Side-chain changes in a nanobody against a Chloroflexota transglycosylase SLT domain

The binder covers a patch of helical aromatic residues and neighbouring loops on a transglycosylase SLT domain-containing protein from a Chloroflexota bacterium. All structures and outcomes described here are computed, and none has been measured in an experiment.

Target sequence: MVLAEPRLREVLRAAGWPRSELDNAVTIAFHESRWNPRAINSDDPSGGSYGLFQINGWWKYFGEDEVGERFDPVLAVRPLYNARYALRIWRKSGWKPWSTKRFI

Starting nanobody sequence: QVQLQESGGGLVQAGGSLRLSCAVSGIAVRKNFMYWYRQAPGKQRELVAIILLDGSTYYADSAKGRFTISRDNTKNTVYLQMDNLKPEDTAVYYCNARNPLDEYWGQGTQVTVSS

The predicted pose of the binder on its target:
């Protein structure tokens, strides 16, 4: 079920997103998944994209090396898990992995 | 720092074969999605082939059955075997490496197929 914005903001706060980035994260998640935590794009030839932030399957293989924890696509449809993993990426690289950063 | 260097292009008669190579330095081929693109004069750049992290492959319709993408992780090199070449395959062929953090292009190698 698609999240309403207040619920999404609760998830982002619970995940630990800084207040200064909440508006940006809401915007990115909108353009990635339209706030649908169950969004999966397996037609993407770059490894599939999963959940609220459309996290790429590449992180399944290299997330441990890059951000200290392997991405689990099975858990990726859980809003809190996805938002937490996106924060791990953001802390390392900012919004660089998300082409939708052009909207923020 | 990061370099993708294509080679193996040239002139070939229709029906012939070429093997393109993309020698990669500064990044690991195994950690990237690897692509071949081509661009003919006056046309948009188009996808030819992909090799994914697990080794599975995808081909544009124009390449299916004639072209084979492969990689050698120990030599950090990607290949495009092109068989039964046609004049419409004439183009500059580009190697591309991509991951969520970065994207890199080679300079291209010219392939010319004469009738």
């Amino acid at each position: 079920m698609v999240l309403a914005e207040p619920r999404l903001r609760e998830v982002l706060r619970a995940a630990g997103w800084p207040r200064s980035e909440l508006d940006n994260a809401v915007t990115i998640a909108f353009h990635e998944s339209r706030w649908n935590p169950r969004a999966i794009n397996s037609d993407d030839p770059s490894g599939g994209s999963y959940g609220l932030f459309q996290i790429n399957g590449w992180w399944k293989y290299f997330g441990e090396d890059e951000v200290g924890e392997r991405f689990d696509p099975v858990l990726a449809v859980r809003p809190l898990y996805n938002a937490r993993y996106a924060l791990r990426i953001w802390r390392k690289s900012g919004w660089k992995p998300w082409s939708t950063k052009r909207f923020i | 720092q990061v370099q993708l260097q294509e080679s193996g292009g040239g002139l070939v008669q229709a029906g012939g074969s070429l093997r393109l190579s993309c020698a990669v330095s500064g990044i690991a081929v195994r950690k990237n999605f690897m692509y071949w693109y081509r661009q003919a004069p006056g046309k948009q750049r188009e996808l030819v082939a992909i090799i994914l992290l697990d080794g599975s492959t995808y081909y544009a319709d124009s390449a299916k059955g004639r072209f084979t993408i492969s990689r050698d992780n120990t030599k950090n090199t990607v290949y495009l075997q092109m068989d039964n070449l046609k004049p419409e395959d004439t183009a500059v062929y580009y190697c591309n490496a991509r991951n969520p953090l970065d994207e890199y292009w080679g300079q291209g190698t010219q392939v010319t197929v004469s009738s």

Residues are numbered sequentially along each chain, not by an antibody scheme. In the starting model, the target's helical Trp58, Trp59, Tyr61 and Phe62 lie against Lys31 and Phe33 of the binder's CDR1, Leu53 of CDR2, and Asn99, Pro100 and Leu101 of CDR3. The target's loop residues Pro45, Ser46 and Lys96 meet binder Leu52, Phe33 and Asp102, respectively. Each design changes the binder and is compared with the best design so far, initially the starting sequence.

Design 1. Tyr35Phe, in CDR1, is expected to hurt binding. The change removes only a hydroxyl group, and neither ring makes steady contact with the target. The contacts therefore leave the result unexplained.

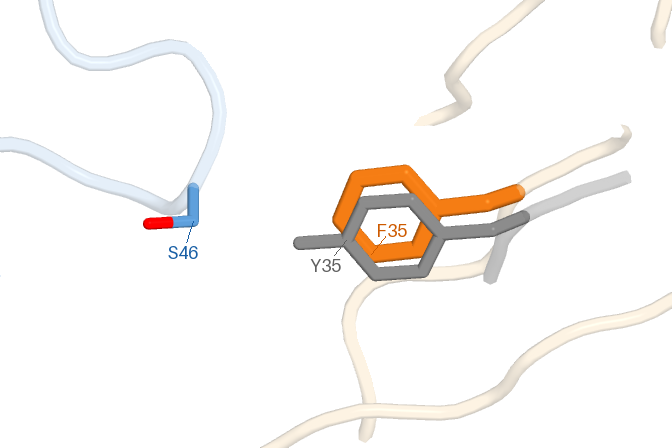
Tyr35Phe near target Ser46, with the old side chain in gray, the new one in orange and target residues in blue. Throughout, dashed lines are the polar contacts of just the one model drawn; some don't hold up in repeat predictions, and the text doesn't count them.

Design 2. Phe33Leu, also in CDR1, is predicted to destabilize the complex. Phenylalanine rests against the target's Ser46 and Trp58, whereas leucine keeps Ser46, picks up Pro45 and loses Trp58. A branched aliphatic group seems a poor substitute for a ring beside the tryptophan.

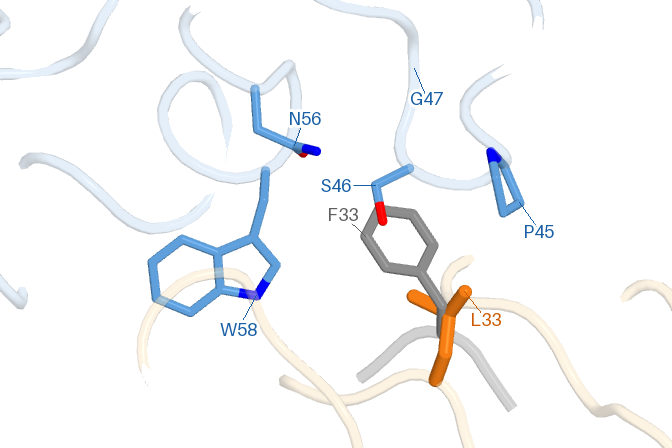
Phe33Leu with target Pro45, Ser46 and Trp58.

Design 3. Asp102Thr, in CDR3, is predicted to be neutral and is not kept. The salt bridge to target Lys96 disappears, as does the hydrogen bond from the binder's Leu101 backbone to that lysine. The binder's Tyr58 meanwhile gains contact with target Pro45. Either the links to Lys96 contribute little here, or the new contact offsets their loss.

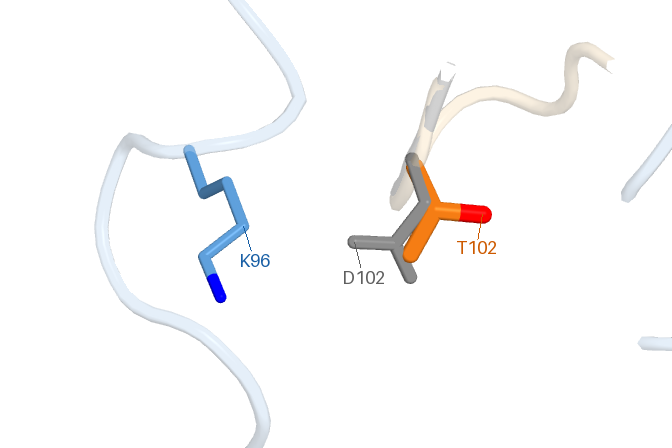
Asp102Thr with target Lys96.

Design 4. For Phe33Ser, the predicted effect is deleterious. The small, polar serine gives up the ring's contacts with target Ser46 and Trp58, and binder Leu53 loses touch with target Tyr61. The phenylalanine may thus both fill space and help position CDR2.

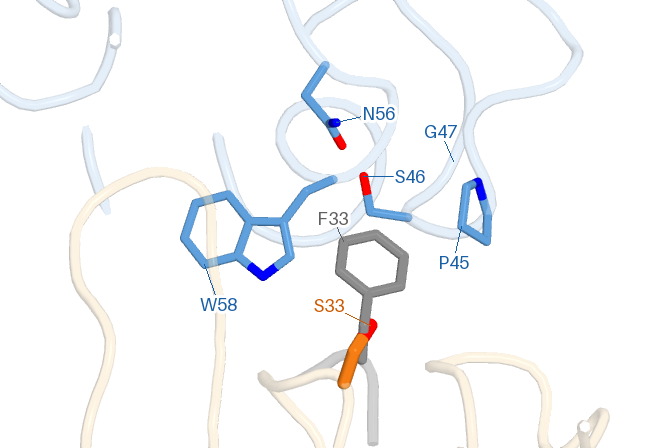
Phe33Ser with target Pro45, Ser46 and Trp58.

Design 5. Lys31Thr, in CDR1, is expected to hurt. Lysine lies along target Phe62 and hydrogen-bonds to Trp58 through its backbone. With threonine, the binder cannot be placed reliably, so its contacts are unknown. The lost length or positive charge could matter near the target's acidic Asp65 and Glu66.

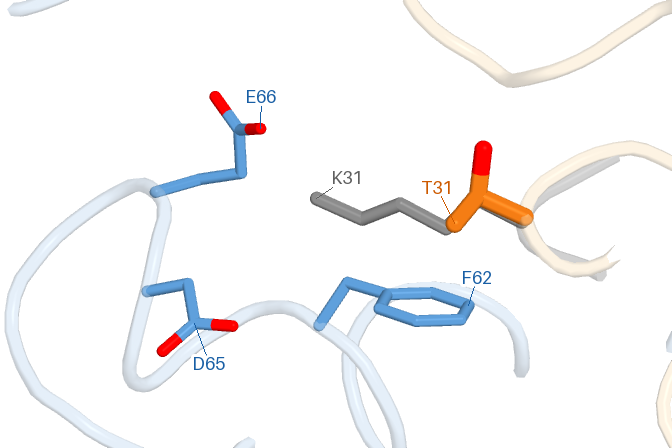
Lys31Thr with target Phe62, Asp65 and Glu66.

Design 6. Tyr35Lys/Asn99Gly is predicted to destabilize the complex severely. Tyr35 has no steady target contact to lose, while Asn99 in CDR3 sits against target Trp58. The altered binder has no dependable modelled position. Replacing a ring with a charge and making CDR3 more flexible could each be costly, but their effects cannot be separated.

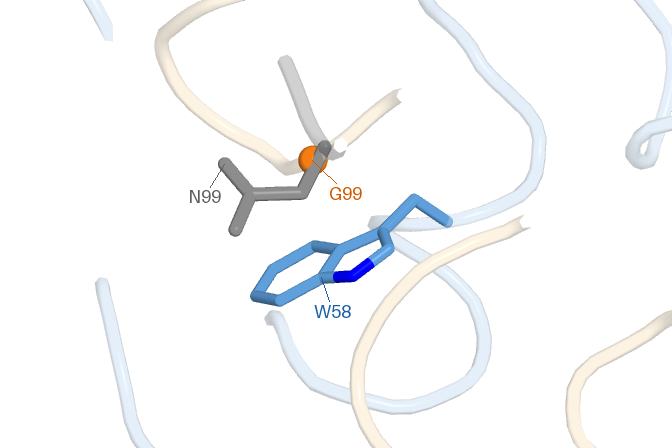
Asn99Gly with target Trp58.

Design 7. Lys31Arg/Asn32Tyr, both in CDR1, is expected to help, and this becomes the best design so far. Arginine preserves the backbone hydrogen bond to target Trp58 and the contact with Phe62, and adds salt bridges to Asp65 and Glu66. Its broad guanidinium group is well suited to adjacent carboxylates. Binder Leu101 also gains contact with target Trp58. Position 32 makes no steady target contact before or after, but neither change is tested alone, so the credit belongs to the pair.

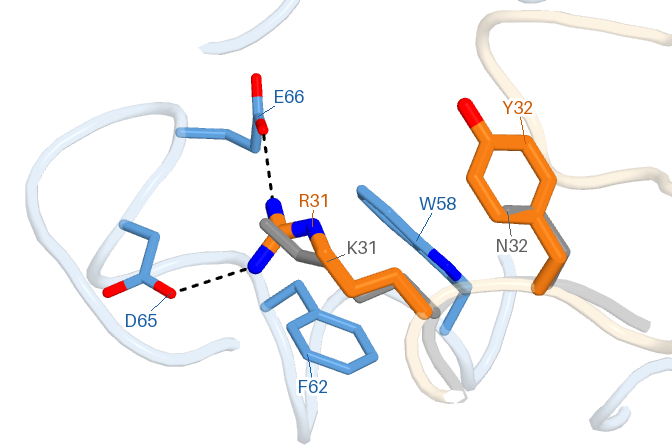
Lys31Arg/Asn32Tyr with target Trp58, Phe62, Asp65 and Glu66.

Design 8. Asn99Thr is predicted to be strongly deleterious. Both side chains touch target Trp58, so the contacts do not account for the loss. One possibility is that CDR3 needs the hydrogen bonding or backbone geometry of asparagine to hold its shape.

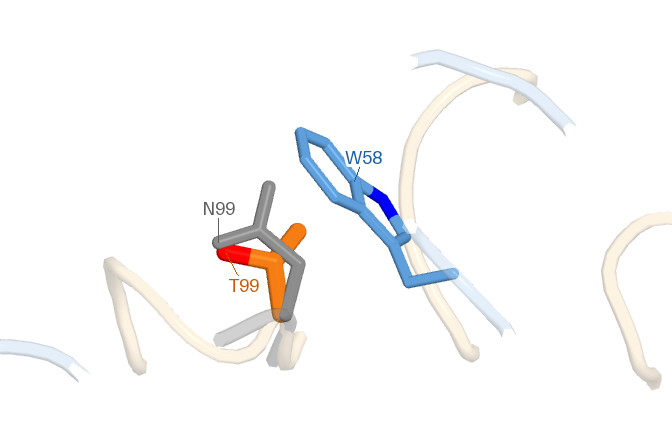
Asn99Thr with target Trp58.

Design 9. Arg31Asp/Leu53Val is expected to hurt badly. No reliable binding arrangement emerges, so only the earlier contacts are a guide. Aspartate would bring a negative charge to where arginine pairs with target Asp65 and Glu66. Valine shortens a CDR2 side chain that spans target Trp58, Tyr61 and Phe62. Either change could be responsible.

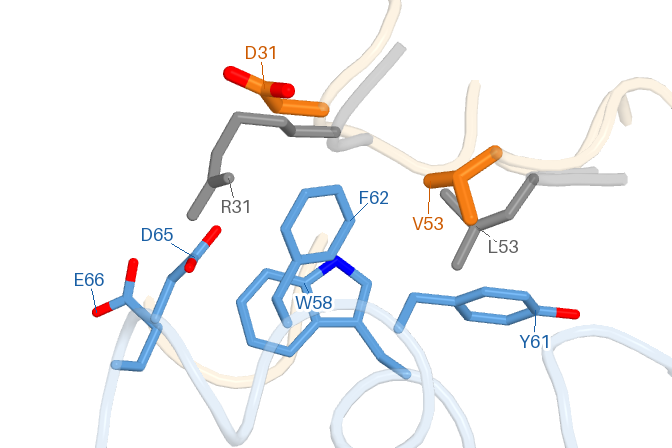
Arg31Asp/Leu53Val with target Trp58, Tyr61, Phe62, Asp65 and Glu66.

Design 10. With Phe33Ile/Leu101Ala, a large destabilization is predicted. Beforehand, Phe33 covers target Ser46, Gly47 and Trp58, while Leu101 contacts Trp58, Trp59 and Glu66 and hydrogen-bonds to Lys96 through its backbone. Afterwards, the binder's placement is uncertain. Removing hydrophobic bulk from two loops at once plausibly leaves Trp58 poorly covered.

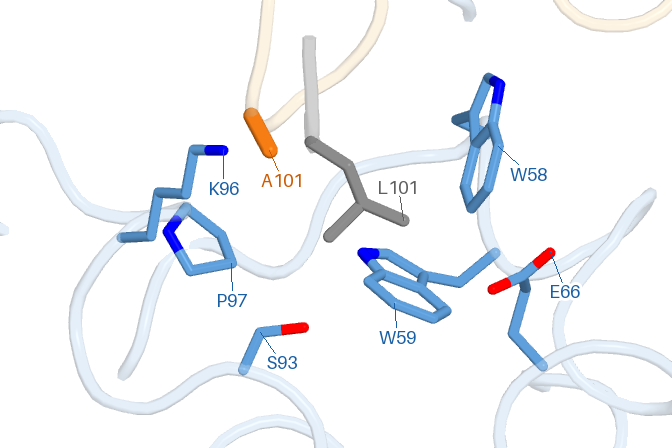
Leu101Ala with target Trp58, Trp59, Glu66 and Lys96.

Design 11. Leu101Phe, in CDR3, is predicted to be deleterious. The ring retains contact with target Trp58 and Trp59 and leans against Lys96 and Pro97. However, the Glu66 contact and the backbone hydrogen bond to Lys96 are lost. In this arrangement, the larger side chain appears to fit only by displacing the loop's backbone.

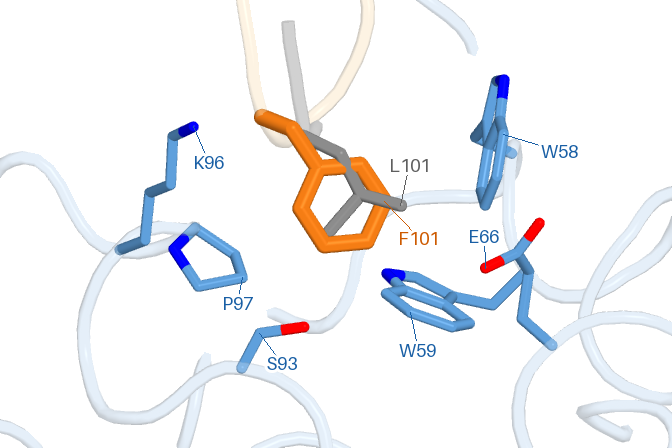
Leu101Phe with target Trp58, Trp59, Glu66, Lys96 and Pro97.

Design 12. Leu52Arg, in CDR2, is predicted to stabilize the complex and is carried forward with Arg31 and Tyr32. Leucine only grazes target Pro45 and Ser46. The longer arginine hydrogen-bonds to the Pro45 backbone and lies against Tyr61, linking a target loop to the aromatic helix. The surrounding interface also rearranges. Binder Phe33 gains target Tyr61 and Phe62, and binder Tyr35 forms a hydrogen bond to Ser46. Binder Arg31 gives up its interactions with Trp58, Phe62 and Asp65, a cost that the new contacts apparently outweigh.

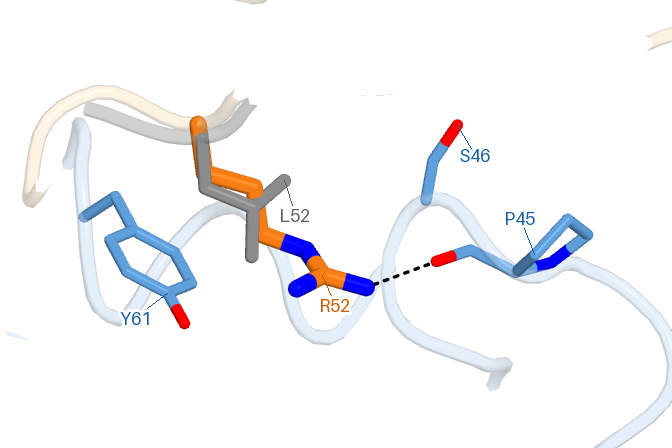
Leu52Arg with target Pro45, Ser46 and Tyr61, the old binder superimposed on the new pose.

Design 13. Phe33Asn is expected to hurt severely. The ring now reaches target Ser46, Trp58, Tyr61 and Phe62, and asparagine offers only a hydrogen bond to the Ser46 backbone in return. The binder shifts, separating its Tyr35 from target Ser46, its framework Leu47 from Pro45 and its Arg52 from Tyr61. Binder Arg31 recovers its earlier contacts with Trp58, Phe62 and Asp65, but these evidently cannot make up the difference.

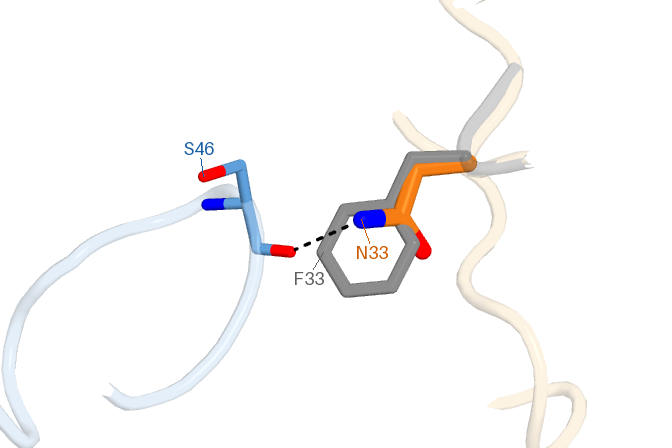
Phe33Asn with target Ser46, the old binder superimposed on the new pose.

Design 14. Phe33Pro is predicted to destabilize the complex. Proline touches only target Pro45, leaving the aromatic residues behind. The binder shifts again, with the same gains at Arg31 and losses at Tyr35, Leu47 and Arg52 as in design 13. This recurrence suggests that the arrangement reached with Arg52 needs a sizeable hydrophobic group at position 33.

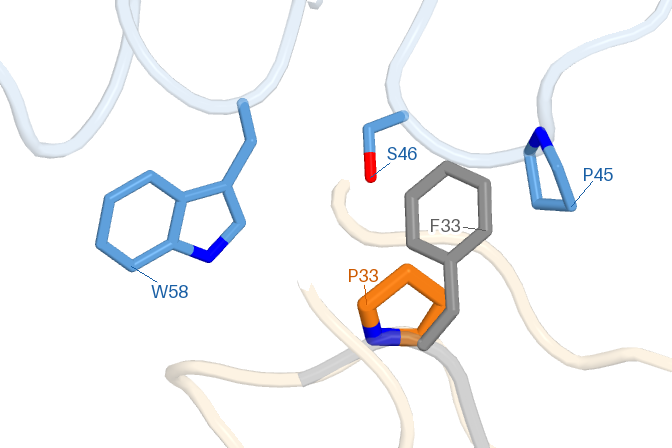
Phe33Pro with target Pro45, Ser46 and Trp58, the old binder superimposed on the new pose.

Design 15. The CDR3 pair Arg98Met/Asn99Asp is predicted to be highly deleterious. Methionine preserves arginine's contact with target Trp58, and aspartate preserves asparagine's with Phe62. The aspartate, however, places a negative charge close to target Glu66. Repulsion is a likely contributor, although the loss of arginine's positive charge may matter too.

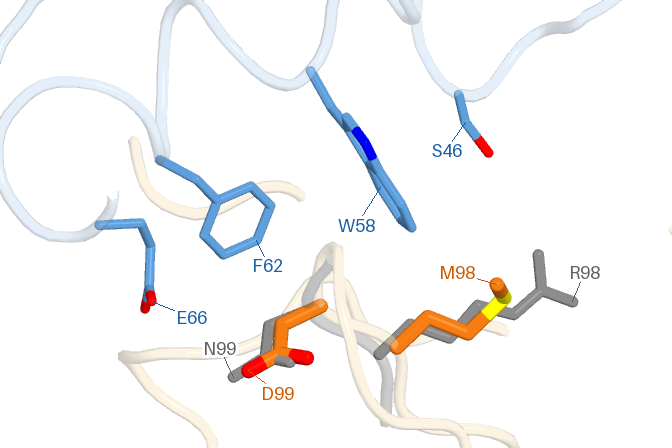
Arg98Met/Asn99Asp with target Trp58, Phe62 and Glu66.

Design 16. Arg98Ser/Pro100Ala is expected to hurt greatly. Serine does not reach target Trp58, and alanine keeps proline's contacts with Trp58 and Trp59 but loses Phe62. Binder Asp54 also leaves target Tyr61. A salt bridge from binder Arg31 to Asp65 and a contact between binder Leu101 and Trp59 appear without rescuing the design. Thinner coverage of the aromatic patch and a less rigid CDR3 may both contribute.

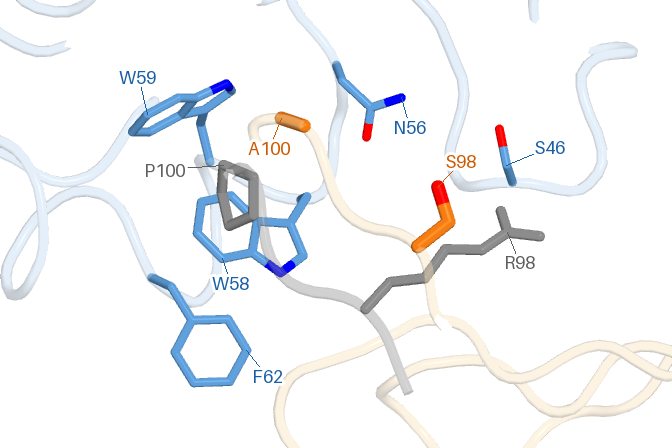
Arg98Ser/Pro100Ala with target Trp58, Trp59 and Phe62.

Design 17. Phe33Ile, this time alone, is predicted to be deleterious. Isoleucine holds on to target Trp58 and Phe62 but not Ser46 or Tyr61, and binder Tyr35 moves against Ser46. Together with the other replacements at this position, the result suggests that hydrophobicity is insufficient without the breadth of the ring.

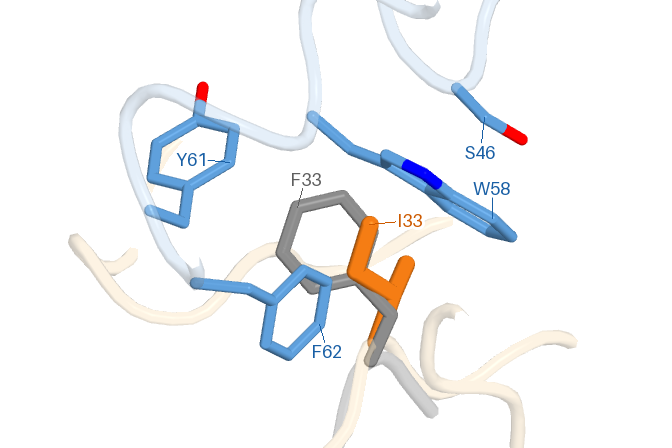
Phe33Ile with target Ser46, Trp58, Tyr61 and Phe62.

Design 18. Arg98Asn is predicted to destabilize the complex. The shorter side chain loses target Trp58. Binder Phe33 also parts from Tyr61 and Phe62, and binder Tyr35 loses its hydrogen bond to Ser46, while Arg31 returns to Trp58, Phe62 and Asp65. Arg98 therefore seems to support the wider arrangement in addition to its own contact.

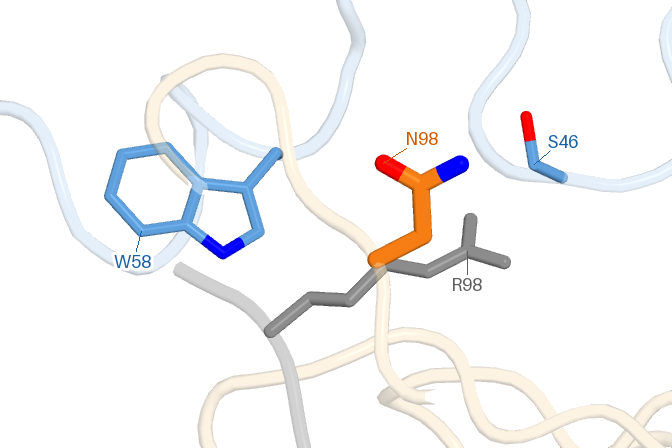
Arg98Asn with target Ser46 and Trp58.

Design 19. Leu101Phe, now in the presence of Arg52, is predicted to be beneficial and is kept. In this background, leucine contributes only its backbone hydrogen bond to target Lys96. Phenylalanine retains that bond and settles against Trp59, Glu66, Lys92 and Ser93. The same change is expected to hurt in design 11, whose sequence differs only at position 52. The rearrangement accompanying Arg52 probably makes room for the ring without sacrificing the hydrogen bond.

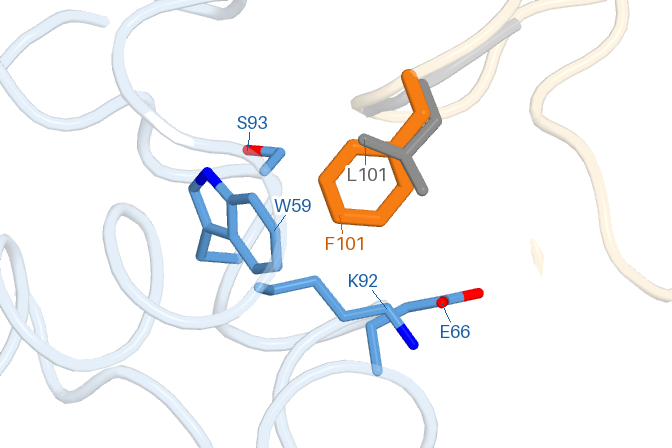
Leu101Phe with target Trp59, Glu66, Lys92 and Ser93.

Design 19 is the best overall, carrying Lys31Arg/Asn32Tyr/Leu52Arg/Leu101Phe. It is predicted to be a large improvement on the starting nanobody, and its interface is modelled with confidence.

Final nanobody sequence: QVQLQESGGGLVQAGGSLRLSCAVSGIAVRRYFMYWYRQAPGKQRELVAIIRLDGSTYYADSAKGRFTISRDNTKNTVYLQMDNLKPEDTAVYYCNARNPFDEYWGQGTQVTVSS

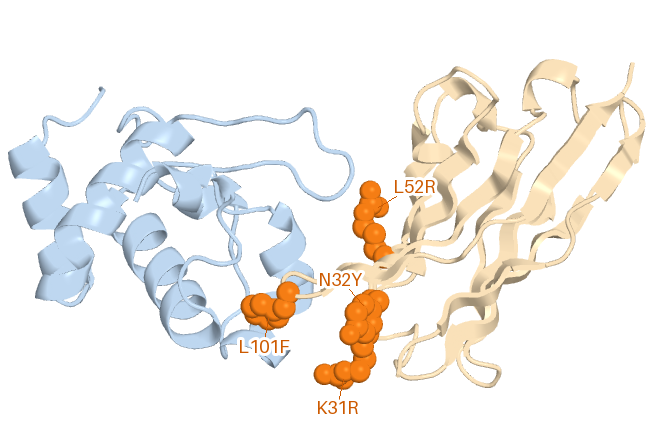
The final complex, with the target in pale blue, the binder in pale orange and the side chains that differ from the start as orange spheres.

The predictions favor a binder that covers the target's Trp58, Trp59, Tyr61 and Phe62 closely. An aromatic ring at binder position 33 is central, since every replacement tried fares worse than phenylalanine. Leu53 and Asp54 in CDR2 and Arg98, Asn99 and Pro100 in CDR3 complete the cover, although of these only Arg98 and Asn99 are tested singly. At the target's Pro45 and Ser46 loop, the models favor a long hydrogen-bond donor at binder position 52, supported by the Tyr35 hydroxyl and by Leu47, Ile50 and Tyr58 around the proline. With Arg52 in place, they also favor phenylalanine at position 101, between the target's Trp59, Glu66, Lys92 and Ser93.

Salt bridges appear less decisive. The one from binder Asp102 can be lost with little predicted effect in the starting design, and Arg31, though part of a favorable pair, is not among the final interface contacts. The predictions argue against smaller or non-aromatic residues at position 33, against shortening Arg98 and against replacing Asn99. With less certainty, because those changes come in pairs, they also disfavor acidic side chains facing the target's Asp65 and Glu66.